Design review of a nanobody against a Campylobacteraceae DUF448 domain-containing protein

The site on this DUF448 domain-containing protein posed a mixed chemical problem: a binder had to cover hydrophobic side chains, accommodate the lysines, arginines and glutamates around them, and satisfy exposed backbone groups. All structures and changes in binding described here were computed, not measured.

Target sequence: MGKFLQIRSCVVCKNKFEQKKLLRFRIKNHKINKEDLTGRSFYICSDCIKKEEKILKKAVSKFVRISSLDELKGD

Starting nanobody: EVQLVESGGGVVQPGGSLRLSCAASGFTFSSNPMYWYRQAAGIERELIASIVGGFFIYYVDSVKGRFTISRDNSENTMYLQMNSLRAEDTGLYYCAAQKELGDYSLSEKYVDYWGQGTLVTVSS

Computed backbone of the complex, before any changes:
């Protein structure tokens, strides 16, 4: 049989979802790791991914340095 | 029955600009990761930009500051504005998408859908 159903919380709304319903971001060296599938993770649901930059930046900055997000728009 | 259709490629001189479009259908565009890849002759296809929602945007270093990825949800279309074009930007440009949410990554192993590509030629 396969693995157990994975349940994770969205870091924005705090609701729980099946992991496959979430966008997974991986953390490496206080930055979002885009090079490989290693590192500690945080998750954002499809509704929250569409929210305002200010809300998303605040939630994500708990896991990565804000300076690593300056490739993204706004402050 | 997802379809991705690129357009806007062409021939341009160094220093010029082009705007590529990727019209998408068959899925909810606003939350799925979307990507631009390019492939020069004899080279592996490389990711050059990604967009997830309106906030999570990535550019490869070689295009940062020159290219701008964006989206228009009302037209279900993603764009790539390419400025200050160089000869090394010549190649076939693909848009790509993930059907379902998953890992936000640079690996094309997680791309579910590819367009057919639009050719960009930068030459004097």
């Amino acid at each position: 049989m396969g693995k157990f159903l994975q349940i994770r919380s969205c870091v924005v709304c705090k609701n729980k979802f099946e992991q496959k319903k979430l966008l997974r971001f991986r953390i490496k060296n206080h930055k979002i790791n885009k090079e490989d599938l290693t590192g500690r993770s945080f998750y954002i649901c499809s509704d929250c991914i569409k929210k305002e930059e200010k809300i998303l930046k605040k939630a994500v900055s708990k896991f990565v340095r804000i300076s690593s997000l300056d490739e993204l728009k706004g402050d | 029955e997802v379809q991705l259709v690129e357009s806007g490629g062409g021939v341009v001189q160094p220093g010029g600009s082009l705007r590529l479009s990727c019209a998408a259908s068959g899925f909810t565009f606003s939350s799925n990761p979307m990507y631009w890849y390019r492939q020069a002759a004899g080279i592996e296809r490389e990711l050059i930009a990604s967009i997830v929602g309106g906030f999570f945007i990535y550019y490869v270093d070689s295009v940062k500051g020159r290219f701008t990825i964006s989206r228009d949800n009302s037209e279900n279309t993603m764009y790539l504005q390419m400025n200050s074009l160089r000869a090394e930007d010549t190649g076939l440009y693909y848009c790509a998408a993930q059907k379902e949410l998953g890992d936000y990554s640079l690996s094309e192993k997680y791309v579910d859908y590819w367009g057919q590509g639009t050719l960009v030629t930068v030459s004097s």

Numbering is sequential along each chain, not by an antibody scheme. Initially, the binder's CDR2 set F55 and F56 against a largely hydrophobic patch. CDR3 made backbone hydrogen bonds with target R24 and K34, and CDR1 rested on target S46 and K50.

1. The S31E/G102Y candidate was predicted to underperform the starting design, which remained the running best. Binder S31 had rested on target S46 and K50, while G102 had paired with the backbone of target R24. The variant could not be placed reliably. Tyrosine may have crowded that pairing, but the two edits were not separated.

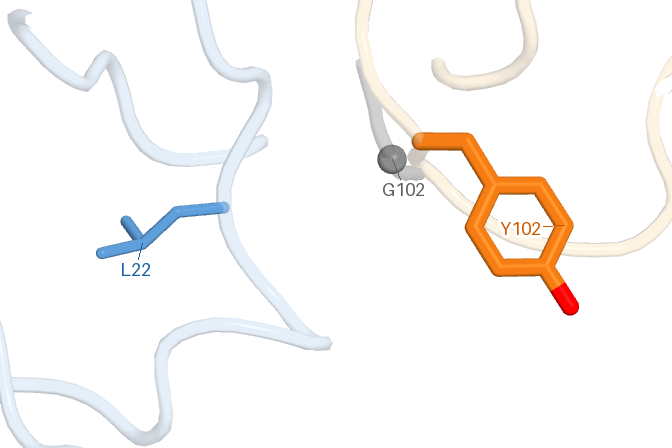
G102Y is shown beside target L22, with the old side chain gray, the new one orange and the target blue. The close-ups each come from a single predicted structure, whose polar contacts are dashed; only those that persist from model to model count as bonds in the text.

2. The F55E/Y104F variant was modelled as a worse binder than the running best. Binder F55 had lain against target E53, L56, K57 and L69, and Y104 against target F25, I32 and K34. No dependable pose emerged. Placing a carboxylate among leucines was a plausible cost, although losing the tyrosine hydroxyl could also have mattered.

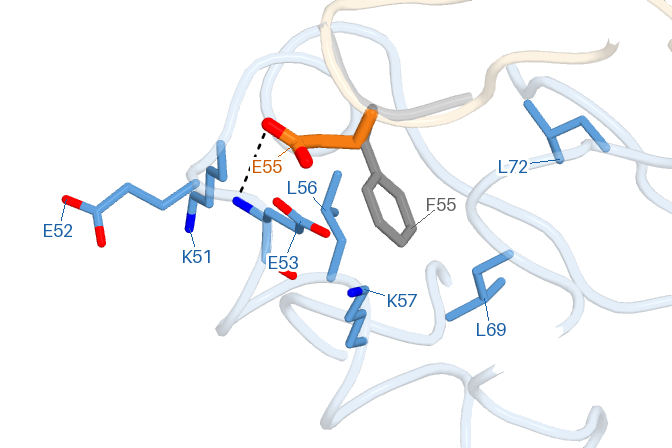
F55E is shown with target E53, L56, K57 and L69.

3. For I57N, predicted binding stayed about the same, and the edit was not kept. Isoleucine had only grazed target L72, and asparagine similarly brushed L72 and K73. The position apparently buried too little surface for its polarity to matter much.

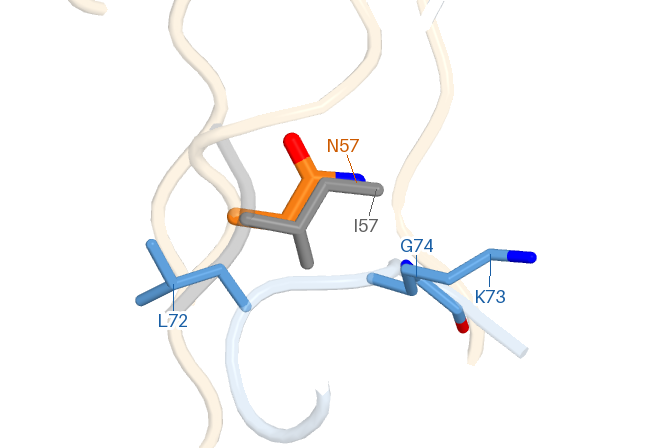
I57N is shown near target L72, K73 and G74.

4. With F56N installed, the nanobody was expected to be an inferior binder. The ring had sat among target F25, I32, I44, I49 and V60, and the variant had no trustworthy placement. This lone edit suggested that a small polar amide could not replace a large nonpolar group in that cluster.

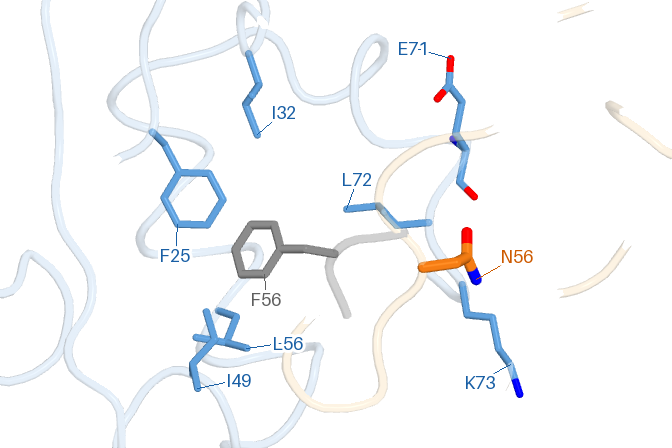
F56N is laid onto the earlier design's pose, near target F25, I32, I49 and L56.

5. The takeaway for V52L/D103E was that predicted binding improved, making this the running best. Binder L52 kept valine's contacts with target L23 and I49 and also reached F25. Binder E103 retained the salt bridges to target R24 and R26, while Y58 lost contact with target K34. Fuller hydrophobic packing or a longer reach to the arginines could have explained the gain.

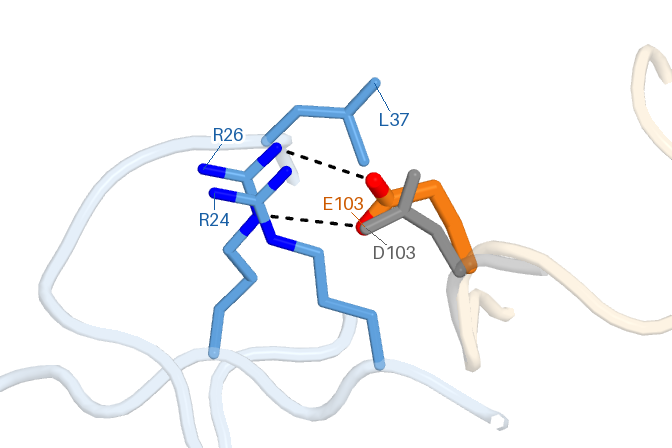
D103E is shown with target R24, R26 and L37.

6. According to the model, S31Q/L106E lowered affinity sharply. Binder S31 had touched target S46, and L106 had lain along target K34 while bonding to its backbone. Glutamate might have seemed a natural partner for that lysine, but no reliable pose formed, leaving the cause and each edit's share unclear.

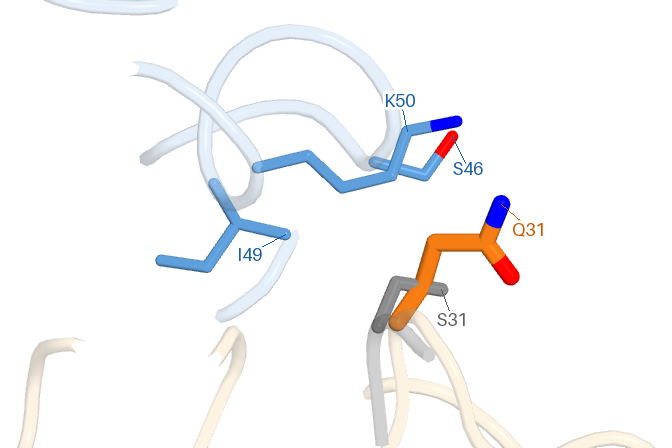
S31Q is shown with target S46, I49 and K50.

7. The P33I/G54T candidate was predicted to outperform the running best, and replaced it. Binder G54 had only skimmed target I49 and K73, whereas threonine hydrogen-bonded to the backbone of target K51. Position 33 made no steady target contact before or after, and binder Y104 lost a contact with target L23. The new bond was the likelier explanation, though an indirect effect of P33I remained possible.

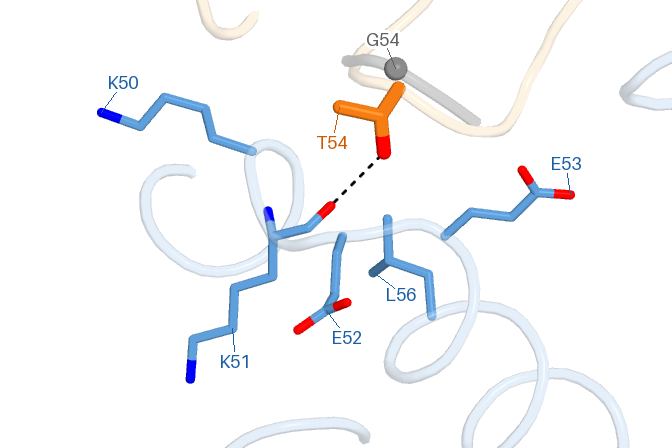
G54T is shown with target K50, K51, E52 and E53.

8. The S107Q variant was modelled as about as good a binder as the running best, and was not carried forward. Serine had lightly touched target K34 and E35, while glutamine settled against E35. Extra contact with that flexible, charged residue seemed to be worth little.

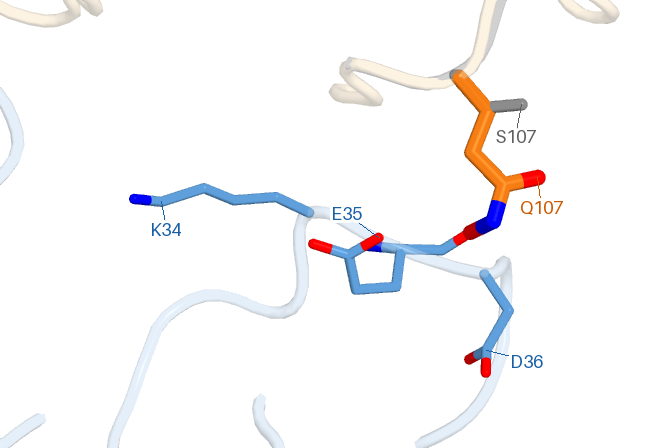
S107Q is shown beside target K34, E35 and D36.

9. For F55L, predicted binding improved, giving a new running best. Leucine kept contact with target L56, K57 and L69, gave up E53 and L72, and reached V60. Binder T54 gained packing and a backbone hydrogen bond at target E53, while Y58 met target L72 as F56 left it. The smaller side chain apparently fitted the helical surface better and let its neighbours settle.

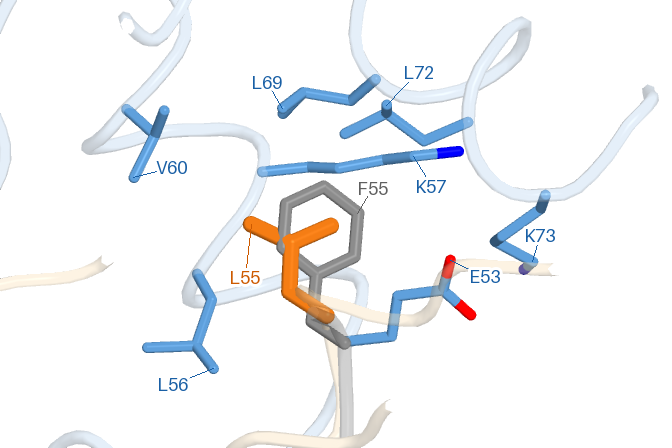
F55L is shown among target E53, L56, K57, V60 and L69.

10. With G53Y/T54F installed, the nanobody was expected to be a far inferior binder. Binder Y53 pressed against target I49 and K50, but F54 lost the bonds to the backbone of target K51 and E53 and merely grazed G74. Binder L55 also left target K57 and V60, and S31 left target S46. Adjacent rings probably displaced the loop.

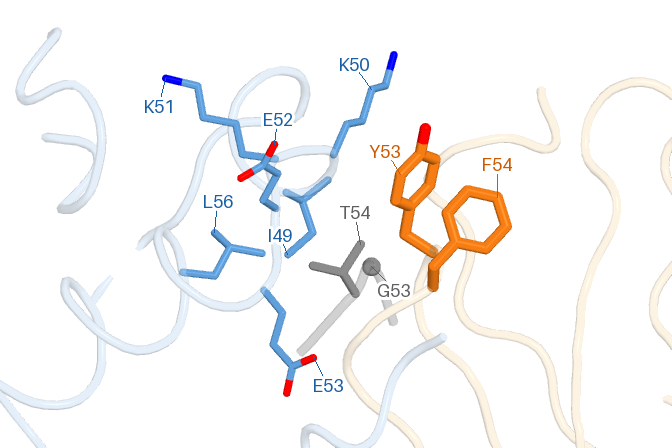
G53Y/T54F is shown with target I49, K50, K51 and E53.

11. For T54I/L101M, the upshot was a decline in computed binding. Binder M101 extended leucine's contact with target K21 to L22, L23 and S46. Binder I54 still touched target E53 but, lacking a hydroxyl, lost threonine's hydrogen bonds. That loss plausibly outweighed the added packing, although neither edit was tested alone.

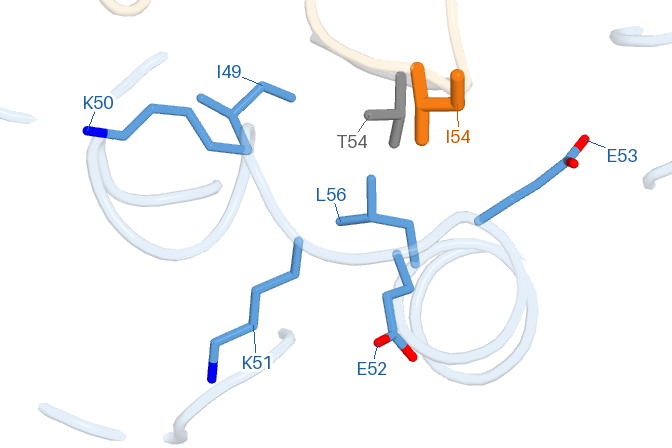
T54I is shown with target K51, E52, E53 and L56.

12. In the model, Y104V/S105G lowered affinity. Binder V104 kept the backbone bond to target R24 and the contact with F25, but packed against L23 and R24 instead of I32 and K34. Binder G105 lost serine's bond to the backbone of target K34, and L55 slipped off target V60. Gains elsewhere, including a backbone bond from binder G102 to target L22, apparently did not compensate.

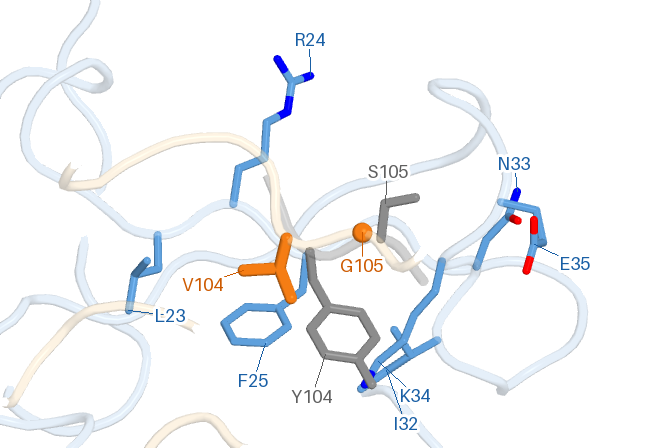
Y104V/S105G is shown with target R24, F25, I32 and K34.

13. The L106W candidate was predicted to roughly match the running best, and was not adopted. Tryptophan preserved the packing and backbone bond at target K34 and also reached L72. Binder L52 and L101 gained contacts with target L23 and S46, respectively. The contacts did not explain why these additions brought no benefit.

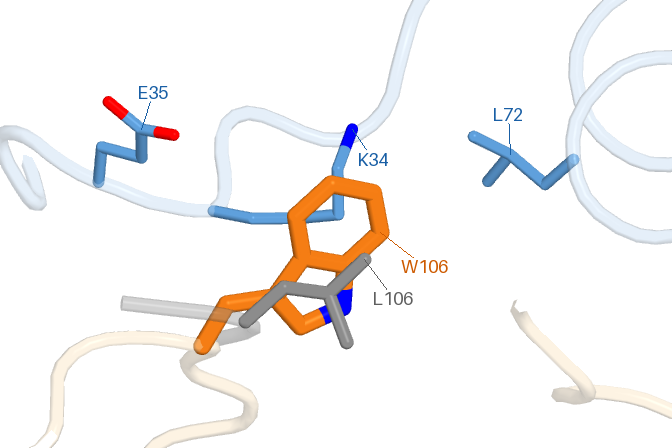
L106W is shown with target K34, E35 and L72.

14. The G53E/L106V variant was modelled as a far worse binder than the running best. Valine kept leucine's interactions with target K34. Binder E53 packed against target I49 and K50, where glycine had only brushed I49, and neighbouring T54 lost its hold on target K51 and E53. As in candidate 10, a bulky side chain at binder position 53 may have dislodged the loop, though that edit was not isolated.

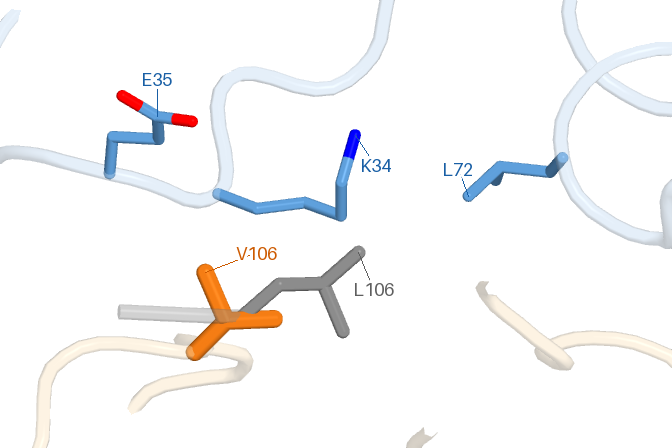
L106V is shown with target K34, E35 and L72.

15. For L55I/Y110W, predicted binding deteriorated. Binder I55 traded target L69 for E53, T54 lost its bond to target E53, and Y58 left target L72. Binder W110 touched target L37, as tyrosine had. The losses in CDR2 suggested that isoleucine's branching near the backbone fitted poorly, without excluding a cost from tryptophan.

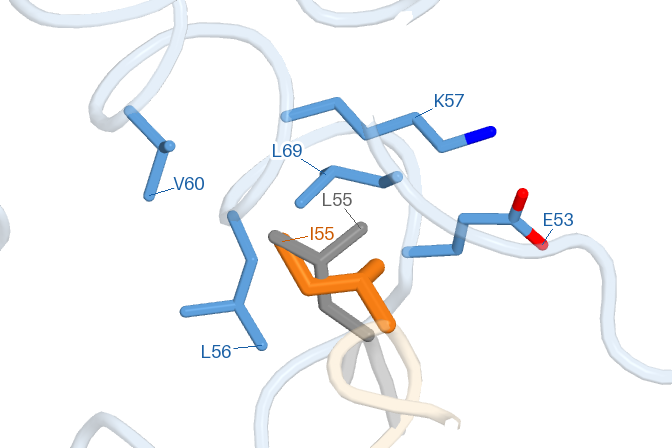
L55I is shown among target E53, L56, K57, V60 and L69.

16. With S105E installed, the nanobody was expected to bind less well. Glutamate exchanged serine's bond to the backbone of target K34 for one to D36, and lay along E35, D36 and L37. Binder Y58 shifted from target L72 to K34. The lost bond, or repulsion from the target's two acidic residues, may have outweighed the wider contact.

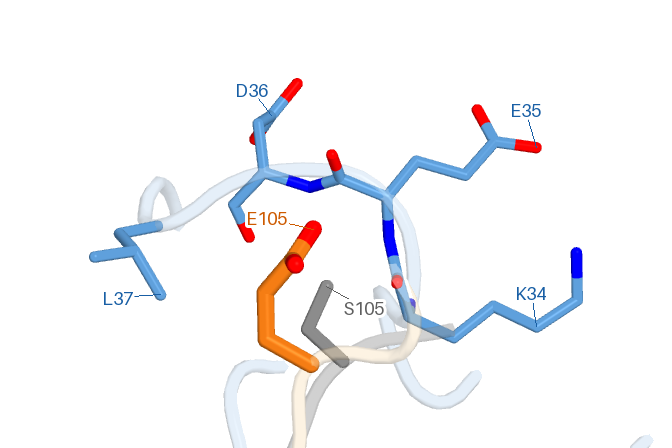
S105E is shown with target K34, E35, D36 and L37.

The overall best was candidate 9, which carried P33I/V52L/G54T/F55L/D103E. It had a confidently modelled interface and was predicted to bind far better than the start.

Final nanobody: EVQLVESGGGVVQPGGSLRLSCAASGFTFSSNIMYWYRQAAGIERELIASILGTLFIYYVDSVKGRFTISRDNSENTMYLQMNSLRAEDTGLYYCAAQKELGEYSLSEKYVDYWGQGTLVTVSS

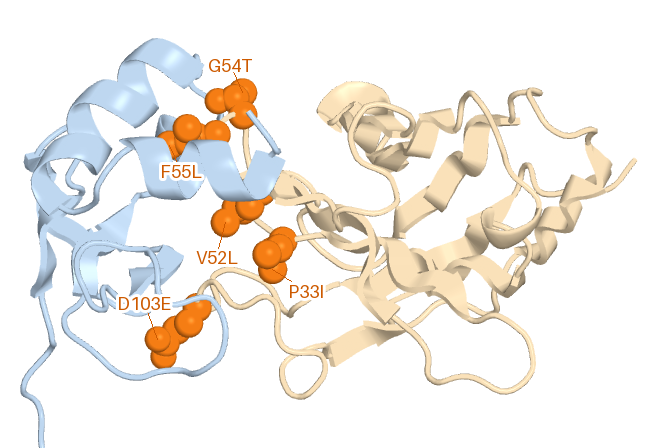
The final complex is shown with the target pale blue, the binder pale orange and the side chains that differ from the start as orange spheres.

In the binder's CDR2, the predictions favored a hydrophobic core with a small polar anchor: F56 in the cluster around target F25 and I49, leucine at 52 beside it, leucine at 55 against target L56, V60 and L69, and threonine at 54 bonding to the target backbone. In CDR3, they favored keeping G102 and Y104 paired with the backbone of target R24, an acid at 103 facing target R24 and R26, and S105 and a nonpolar residue at 106 against target K34. The preferences at 55, 56 and 105 rested on single edits, while the others leaned on paired edits and contacts.

The predictions argued against asparagine at binder position 56 and glutamate at 105. Less certainly, they disfavored bulk at 31, 53 or 102, losing the hydroxyl at 54 or 104, isoleucine at 55, and acids at 55 or 106. Added contacts alone were a poor guide, and candidates that gained them while giving up existing hydrogen bonds to the target backbone were consistently predicted to bind worse.